The starting design was an antibody Fv, and in the model it sat on a bacterial flavoprotein domain-containing protein with the light chain covering one edge strand and the heavy chain reaching the loops beside it. The effects described here, like the structures, were computed from modelled interfaces; nothing was measured.

Target: MRFDKFSFGFLQIDGSTYEHDVVIDHGEIRKRKKRPLSVEEDIPWKCHRLVVGTGAYGKLPVMKEVRRKAERHKVKLVILPTIKAIKALQQGSEDTNAILHVTC

Starting Fv, heavy then light chain: VH: EVQLLESGGGLVQPGGSLRLSCAASGFSISKYIMGWVRQAPGKGLEWVSSIFGSGGSTYYADSVKGRFTISRDNSKNTLYLQMNSLRAEDTAVYYCAKRRGKYSGDAGLYWGQGTLVTVSS VL: DIQMTQSPSSLSASVGDRVTITCRASQYLLNGINWYQQKPGKAPKLLIYSATSLESGVPSRFSGSGSGTDFTLTISSLQPEDFATYYCQQYVTPEFTFGQGTKVEIK

Structure prediction before any mutation:
Amino acid sequence: MRFDKFSFGFLQIDGSTYEHDVVIDHGEIRKRKKRPLSVEEDIPWKCHRLVVGTGAYGKLPVMKEVRRKAERHKVKLVILPTIKAIKALQQGSEDTNAILHVTC
Amino acid sequence: EVQLLESGGGLVQPGGSLRLSCAASGFSISKYIMGWVRQAPGKGLEWVSSIFGSGGSTYYADSVKGRFTISRDNSKNTLYLQMNSLRAEDTAVYYCAKRRGKYSGDAGLYWGQGTLVTVSS
Amino acid sequence: DIQMTQSPSSLSASVGDRVTITCRASQYLLNGINWYQQKPGKAPKLLIYSATSLESGVPSRFSGSGSGTDFTLTISSLQPEDFATYYCQQYVTPEFTFGQGTKVEIK
Repeated sequence: MRFDKFSFGFLQIDGSTYEHDVVIDHGEIRKRKKRPLSVEEDIPWKCHRLVVGTGAYGKLPVMKEVRRKAERHKVKLVILPTIKAIKALQQGSEDTNAILHVTC
Repeated sequence: EVQLLESGGGLVQPGGSLRLSCAASGFSISKYIMGWVRQAPGKGLEWVSSIFGSGGSTYYADSVKGRFTISRDNSKNTLYLQMNSLRAEDTAVYYCAKRRGKYSGDAGLYWGQGTLVTVSS
Repeated sequence: DIQMTQSPSSLSASVGDRVTITCRASQYLLNGINWYQQKPGKAPKLLIYSATSLESGVPSRFSGSGSGTDFTLTISSLQPEDFATYYCQQYVTPEFTFGQGTKVEIK
């Protein structure tokens, strides 16, 4: 999986463009709504590491229950501004899922 | 084919107001991120403000926040910058700028020719 | 905010010289920078977008390189029309932050 471009409101992965938040689950990409990240959302827990990109400004709220559930599932939760999340995903992605917020 | 024509610059006293206009042609401004960039005499380029196509979200440099307002009229295909409480340090050529790509990551800017704003007592 | 630092602030060069200008970002940008040329009394002109992509109509002697935080504009053989000021610009955030510029002067 290659991250080609990122800017506010825009993400390009493997030549495909996304102008919305995405979830990356075992290399498959789906849309998510622009909302605080909560345990009520379909979070791709079946991984050793979940990378959460919190937007260009790092403003996406991640609810406390998400962190607690990550601990129960023994998932390493990495929360970073989206540009830094992309850097982390490029440096290693084995058994890694992601949730990337692309705006604030 | 793409044209950006700024107007509304001029001489104004400190504390005064001006409204800049940027008439766009060859594209629809509603589809693109638009902005204002200024250049003081003999100085570098300074971003002033941006407005996003979808949703119309606006962003401002700290130096102008609370004093300047970016807006657009999609029916007239025109971008505006309302400048209030003007200061001597706002003296600059003001450029209208258009993102190269629509909402895409092709984020280079195309520029108008600029309009001079002089704030002098 | 993201800070963009260009080096050098100015340089003197002769026609035919190879010129390199660097731009350093205070934060990781991936490839989120552009390069502009500006001549006195004129609006800036886009040369390079997305760090390495040459804009249509720009001579092939211009090239961009780098990723992350360190970026370079290269002019492989300077021509008389290339004496200008060059700016880098980040576009990862809405603030469209510019470097302070590099003035390229005739020697």

Numbering is sequential along each chain, not an antibody scheme. H: and L: mark the binder's chains; other residues are called the target's. In the starting model, L:Tyr28 lay against target Ile83 and Lys87 and hydrogen-bonded to Gln90. L:Leu30 covered target Lys5, and L:Asn31 bonded to the backbone of Asp4. L:Val92 rested on target Phe6 and paired backbone to backbone with Phe8. L:Thr93, L:Pro94 and L:Glu95 gathered around target Tyr57. On the heavy side, H:Phe52 and H:Tyr59 met target Phe8, while H:Tyr103 lay against Glu19. Each variant below was built on the running best at that point.

The first edit was L:p.Asn31Asp, in CDR-L1. Curator note: with it in place, the binder plausibly bound the target about the same, so the running best stayed as it was. L:Asn31 had hydrogen-bonded to the backbone of target Asp4; L:Asp31 gave that up for a salt bridge with target Lys5. One polar contact replaced another, which may be why the prediction hardly moved.

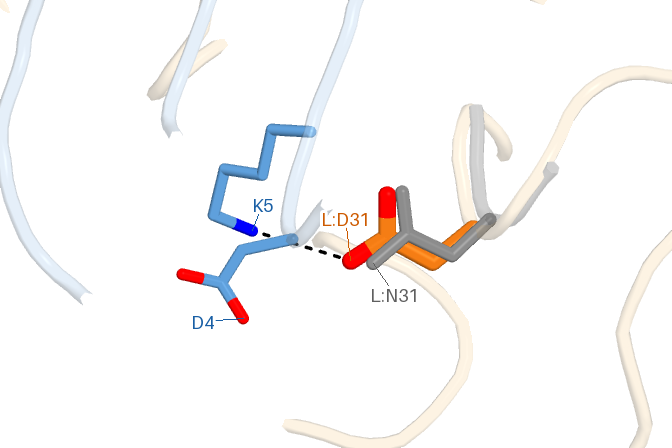
L:p.Asn31Asp in close-up, with the old side chain in gray, the new one in orange, and target residues Asp4 and Lys5 in blue. Here and below, any dashes link polar atoms that lie close in one sampled model; the description keeps to bonds found in a majority of the models.

Next came H:p.Asp106Pro, in CDR-H3. With this edit, the target was predicted to be engaged worse than by the running best, and the edit was dropped. H:Asp106 had made no lasting contact with the target, and the model could not place H:Pro106 reliably. The contacts therefore don't explain the loss. Proline is stiffer than aspartate and carries no charge, so a disturbed loop is possible, but that is a guess.

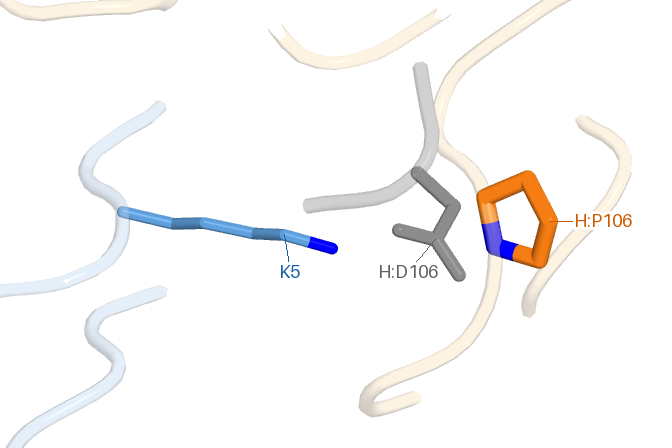
H:p.Asp106Pro in close-up, with target residue Lys5.

The following variant was L:p.Thr93Leu, in CDR-L3. Its predicted interface was likely far better than that of the running best, so L:Leu93 was carried forward. L:Thr93 had touched only target Tyr57; L:Leu93 covered both Tyr57 and Ala56. A larger, greasier side chain probably suits this patch, which offers an aromatic ring next to a small nonpolar residue.

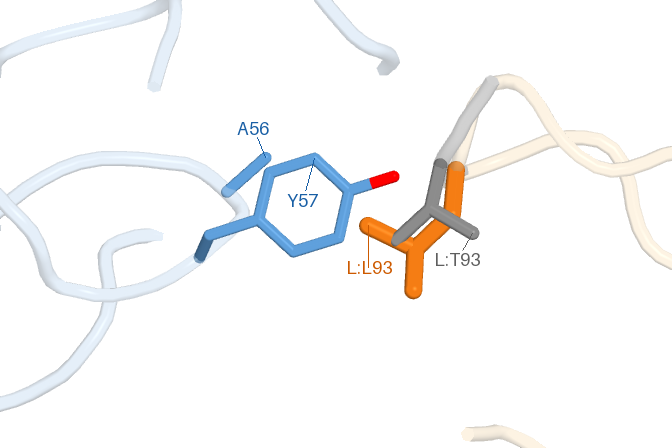
L:p.Thr93Leu in close-up, with target residues Ala56 and Tyr57.

Then two edits went in together, H:p.Tyr103Leu/L:p.Leu29Arg. Relative to the running best, the pair seemed to disfavor complex formation strongly: far worse by prediction, and not kept. H:Tyr103 had lain against target Glu19, and L:Leu29 had only grazed Ile83. Neither replacement was placed with any certainty. Leucine lacks tyrosine's polar hydroxyl, and arginine puts a charge near a greasy isoleucine, so either could have hurt. This variant can't say which did.

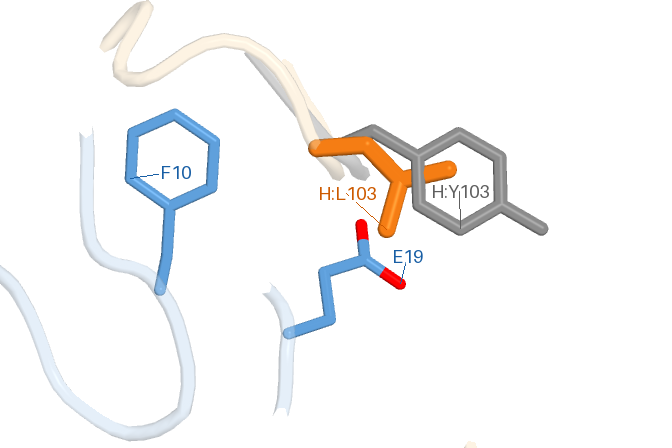
H:p.Tyr103Leu laid onto the earlier design's pose, with target residues Phe10 and Glu19.

L:p.Ser50Gln/L:p.Tyr91Asn changed CDR-L2 and CDR-L3 at once. Curator note: with both in place, the binder plausibly bound the target worse, and the running best stood. L:Gln50 made fuller contact with target Lys5 than L:Ser50 had. L:Asn91, however, only brushed Phe6 and Ser7, where L:Tyr91 had rested firmly on Ser7. H:Tyr59 also picked up target Tyr57. The smaller side chain at L:91 may have cost more than the other contacts returned, though the two edits were never separated.

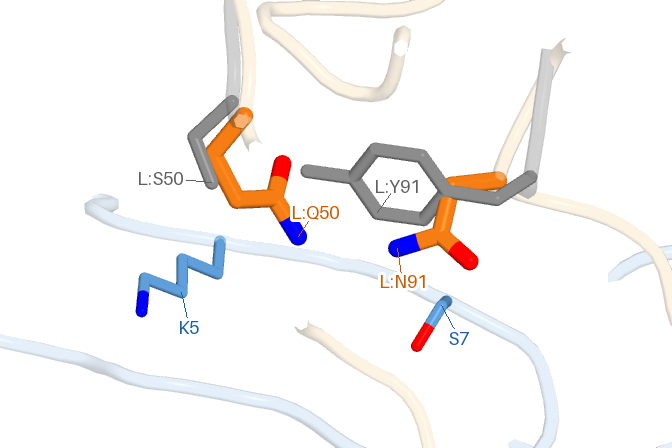
L:p.Tyr91Asn and L:p.Ser50Gln in close-up, with target residues Lys5 and Ser7.

H:p.Ser104Gly/L:p.Leu93Lys touched both chains. With this pair, the target was predicted to be engaged far worse than by the running best, so neither edit was kept. H:Ser104 had made only slight contact with target Phe10, whereas L:Leu93 had been covering Ala56 and Tyr57. The model was unsure of both new residues. Swapping a greasy side chain for a charged one on that nonpolar patch is the likelier problem, but the glycine wasn't tested alone.

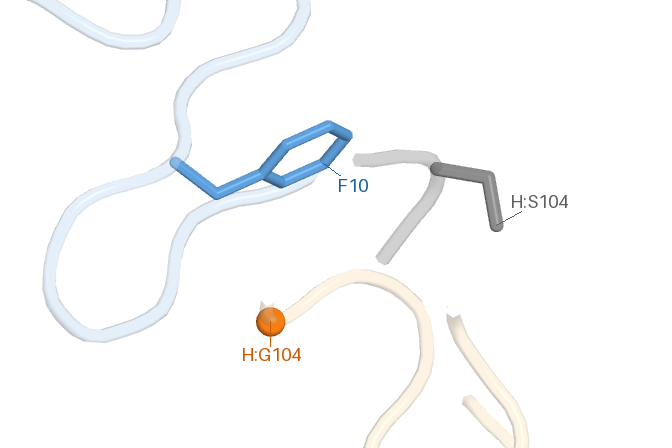
H:p.Ser104Gly laid onto the earlier design's pose, with target residue Phe10.

L:p.Leu30Phe/L:p.Val92Leu enlarged two nonpolar side chains. The predicted interface was likely far worse than that of the running best, and both edits were dropped. L:Leu30 had covered target Lys5; L:Val92 had rested on Phe6 and shared a backbone pairing with Phe8. Neither new side chain had a dependable position. Both replacements stayed greasy, so lost hydrophobicity isn't the obvious cause. Extra bulk in a tight spot is a fair inference, with the blame unassigned between the two.

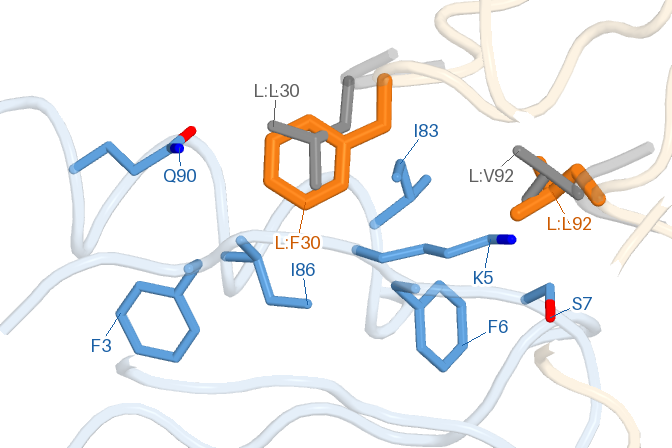
L:p.Leu30Phe and L:p.Val92Leu in close-up, with target residues Phe3, Lys5, Phe6, Ser7, Ile83, Ile86 and Gln90.

L:p.Tyr91Leu was a single edit. Relative to the running best, it seemed to disfavor complex formation, again by a wide margin in the prediction, and L:Tyr91 stayed. That tyrosine had rested on target Ser7, while L:Leu91 could not be placed reliably. Leucine offers nothing polar to a spot lined by a serine and, close by, a lysine, which probably counted against it.

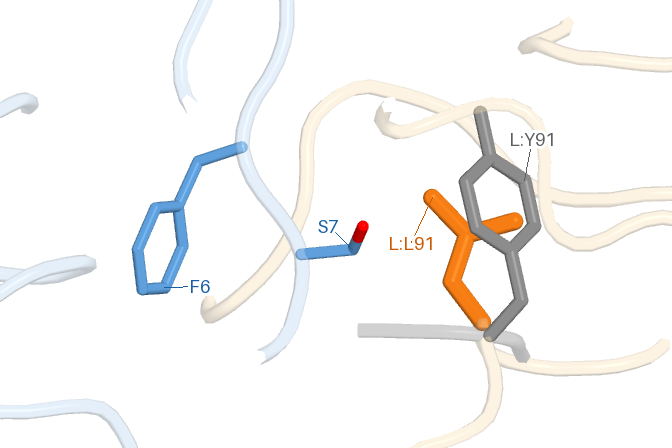
L:p.Tyr91Leu laid onto the earlier design's pose, with target residues Phe6 and Ser7.

H:p.Ser54Lys/L:p.Tyr91Asp paired a CDR-H2 edit with another change at L:91. Curator note: with both in place, the binder plausibly bound the target better, a plain gain, and both were carried forward. H:54 had no lasting target contact before or after. L:Asp91 touched Lys5 and Ser7 only lightly, less than L:Tyr91 had touched Ser7. The contacts alone therefore don't account for the gain. A negative charge near target Lys5 is a reasonable explanation, and one that neither asparagine nor leucine could offer, but H:Lys54 may have contributed.

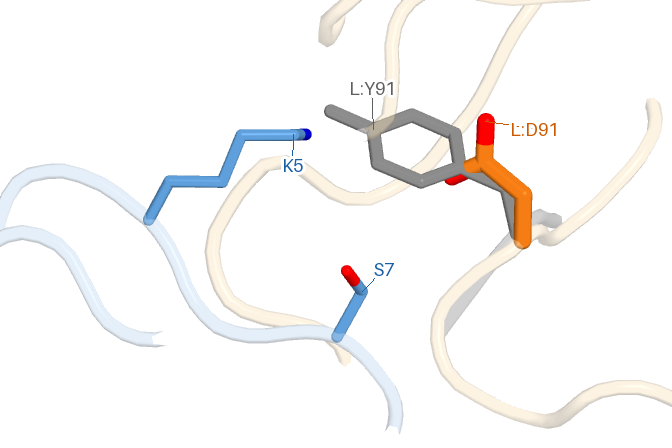
L:p.Tyr91Asp in close-up, with target residues Lys5 and Ser7.

H:p.Arg99Lys/L:p.Pro94Ala was built on that design. With the pair in place, the target was predicted to be engaged about as well as by the running best, so nothing changed hands. H:Arg99 had brushed target Ser7, and H:Lys99 lost even that. L:Ala94 kept hold of Phe8 and bonded to Tyr57 through its own backbone, but L:Glu95 let go of Tyr57. H:Ser104 gained a hydrogen bond to Glu19. Gains and losses seem to have roughly cancelled.

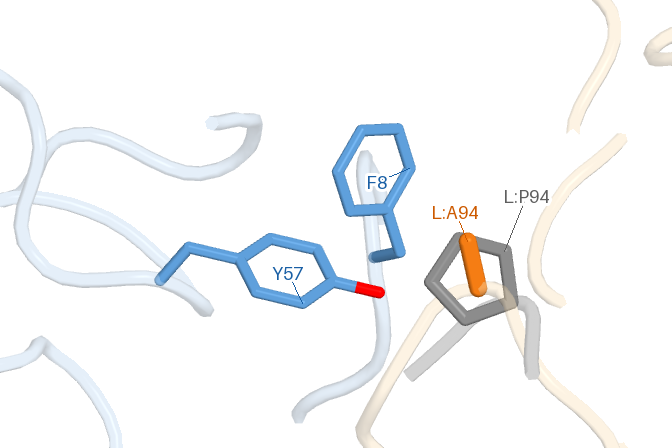
L:p.Pro94Ala in close-up, with target residues Phe8 and Tyr57.

L:p.Asn31Gly went back to CDR-L1. Its predicted interface was likely far worse than that of the running best, and L:Asn31 stayed. Glycine has no side chain to hydrogen-bond to the backbone of target Asp4, and only faint contact with Asp4 and Lys5 remained. L:Leu30 did gain contact with Asp4 and a backbone pairing with Phe6, evidently not enough to compensate. Set beside L:Asp31, which held its own, this suggests the site needs a polar side chain.

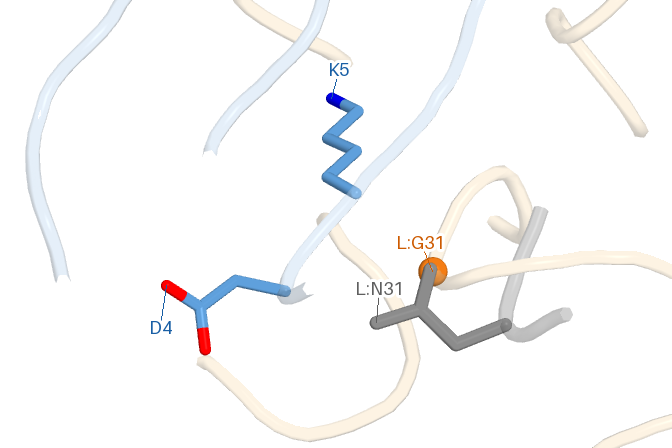
L:p.Asn31Gly in close-up, with target residues Asp4 and Lys5.

H:p.Tyr103Arg was tried alone. Relative to the running best, it seemed to leave complex formation about unaffected, so H:Tyr103 was retained. On paper the arginine did more: it kept contact with target Glu19, added a salt bridge to it, reached Phe10 and hydrogen-bonded to Thr17. The contacts don't explain why the prediction failed to improve. Charged contacts exposed to water often repay less than they appear to promise.

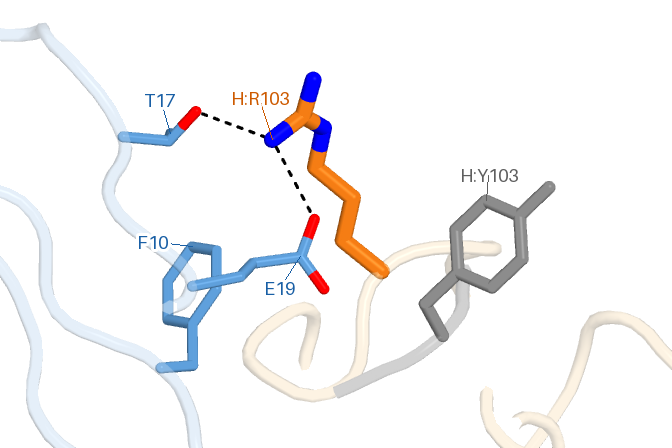
H:p.Tyr103Arg in close-up, with target residues Phe10, Thr17 and Glu19.

H:p.Ile33Leu/H:p.Gly55Asp changed CDR-H1 and CDR-H2. Curator note: with both in place, the binder plausibly bound the target far better, and both were carried forward. Neither H:Ile33 nor H:Leu33 held a lasting target contact, but H:Asp55 formed a salt bridge with target Lys34, where H:Gly55 had made no lasting contact. H:Lys54 now bonded to the backbone of Glu19, and H:Arg99 reached the backbone of Phe8 and lay on Phe10. The opposite charges at H:55 and Lys34 are the likeliest driver, though the edits weren't split.

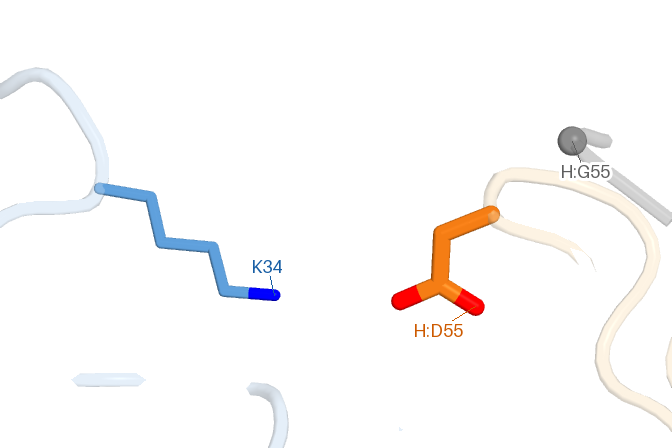
H:p.Gly55Asp in close-up, with target residue Lys34.

H:p.Arg99Tyr/L:p.Val92Tyr put a tyrosine on each chain. With them, the target was predicted to be engaged far worse than by the running best, and both were rejected. H:Arg99 had hydrogen-bonded to Ser7 and to the backbone of Phe8 and lain on Phe10; H:Tyr99 only skimmed Lys5. The contacts of H:Lys54 with Glu19, H:Asp55 with Lys34 and H:Tyr59 with Tyr57 also disappeared. L:Tyr92, by contrast, kept its predecessor's contacts and added Ala56. Losing the arginine's charge and its bonds looks the more damaging change, but that remains an inference from a pair.

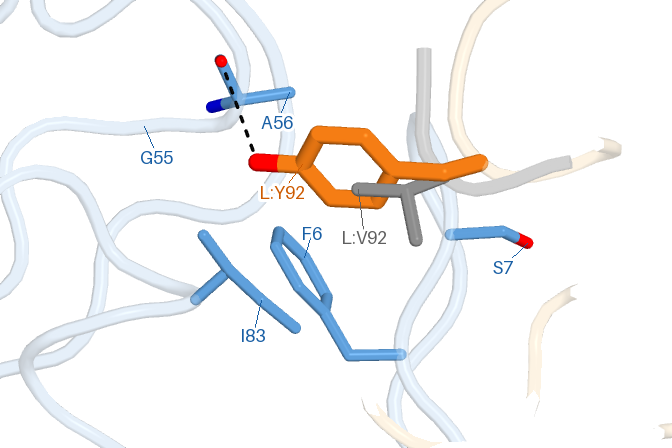
L:p.Val92Tyr in close-up, with target residues Phe6, Ser7, Gly55, Ala56 and Ile83.

L:p.Leu30Ala trimmed the CDR-L1 leucine. Its predicted interface was likely far worse than that of the running best, so L:Leu30 stayed. The leucine had covered target Lys5; the alanine merely skimmed Ile83. H:Tyr103 gained a backbone hydrogen bond to Thr17, while H:Lys54 lost its bond to Glu19. Alanine is probably just too small to fill the space.

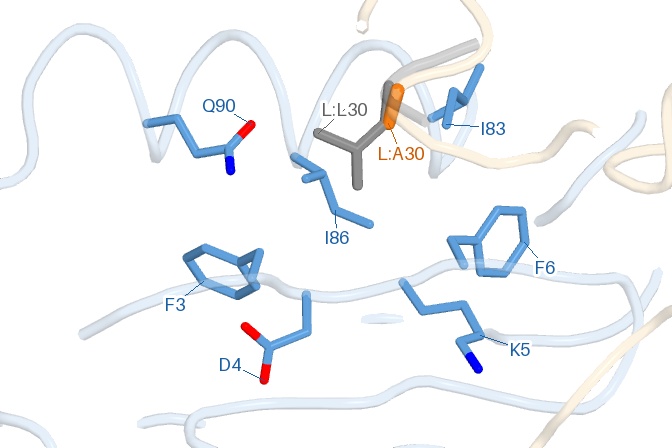
L:p.Leu30Ala in close-up, with target residues Phe3, Asp4, Lys5, Phe6, Ile83, Ile86 and Gln90.

H:p.Tyr103Arg/L:p.Val92Lys brought the earlier arginine back alongside a new lysine. Relative to the running best, the pair seemed to disfavor complex formation heavily, far worse in the prediction, and was not kept. H:Tyr103 had been bonding to Gln12 through its backbone, and L:Val92 had rested on Phe6 and Ile83 while pairing with the backbone of Phe8. Neither new side chain settled into a trustworthy position. The arginine had been neutral alone on an earlier design, so suspicion falls on a charged lysine against greasy residues.

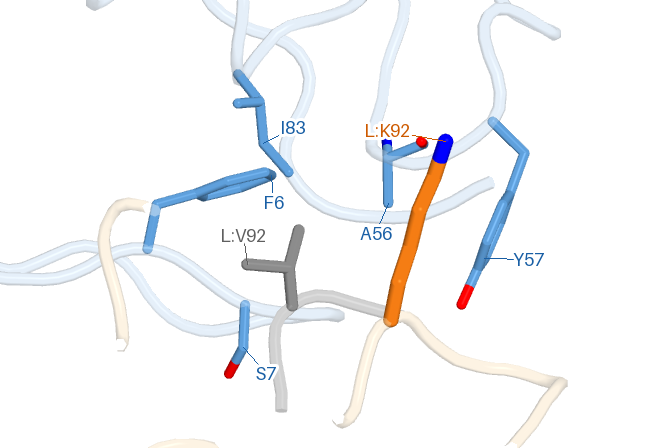
L:p.Val92Lys in close-up, with target residues Phe6, Ser7, Ala56, Tyr57 and Ile83.

That left the design with H:p.Ile33Leu/H:p.Ser54Lys/H:p.Gly55Asp/L:p.Tyr91Asp/L:p.Thr93Leu as the overall best, predicted to bind far better than the start.

Final Fv, heavy then light chain: VH: EVQLLESGGGLVQPGGSLRLSCAASGFSISKYLMGWVRQAPGKGLEWVSSIFGKDGSTYYADSVKGRFTISRDNSKNTLYLQMNSLRAEDTAVYYCAKRRGKYSGDAGLYWGQGTLVTVSS VL: DIQMTQSPSSLSASVGDRVTITCRASQYLLNGINWYQQKPGKAPKLLIYSATSLESGVPSRFSGSGSGTDFTLTISSLQPEDFATYYCQQDVLPEFTFGQGTKVEIK

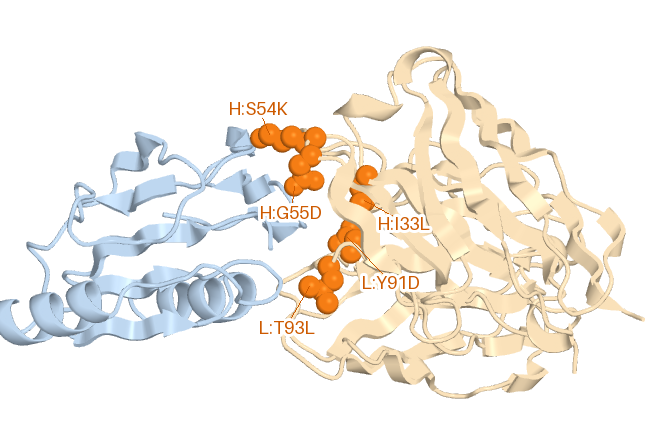
The whole final complex, with the target in pale blue, the binder in pale orange, and the side chains that differ from the start as orange spheres.

So what does this target want from a binder? The predictions favor a light chain that follows the strand from Asp4 to Phe8. L:30 wants a leucine-sized nonpolar side chain, since alanine fell far short. L:31 wants a polar one: asparagine or aspartate served, glycine did not. L:92 is best left as valine, resting on Phe6 and Ile83 and pairing with Phe8; every replacement came out far worse, though always with a partner edit. L:93 wants leucine over Ala56 and Tyr57, and lysine there looks risky.

At L:91, aspartate is favored near Lys5, and the final model shows a salt bridge between them. Leucine is the clear one to avoid. Charge alone isn't a guarantee, though: L:Asp31 also reached Lys5 without improving the prediction.

On the heavy side, the predictions favor an acid at H:55 facing Lys34, a lysine at H:54 near Glu19, and arginine kept at H:99, where it bonds around Ser7 and Phe8. Those three rest on paired edits, so treat them as good bets. H:103 tolerated arginine alone, while leucine there appeared only in a losing pair. Proline at H:106 is best avoided. More broadly, match charge to the target's Lys5, Lys34 and Glu19, keep greasy side chains over Phe6, Ala56, Tyr57 and Ile83, and don't assume that an extra modelled contact means a better predicted binder.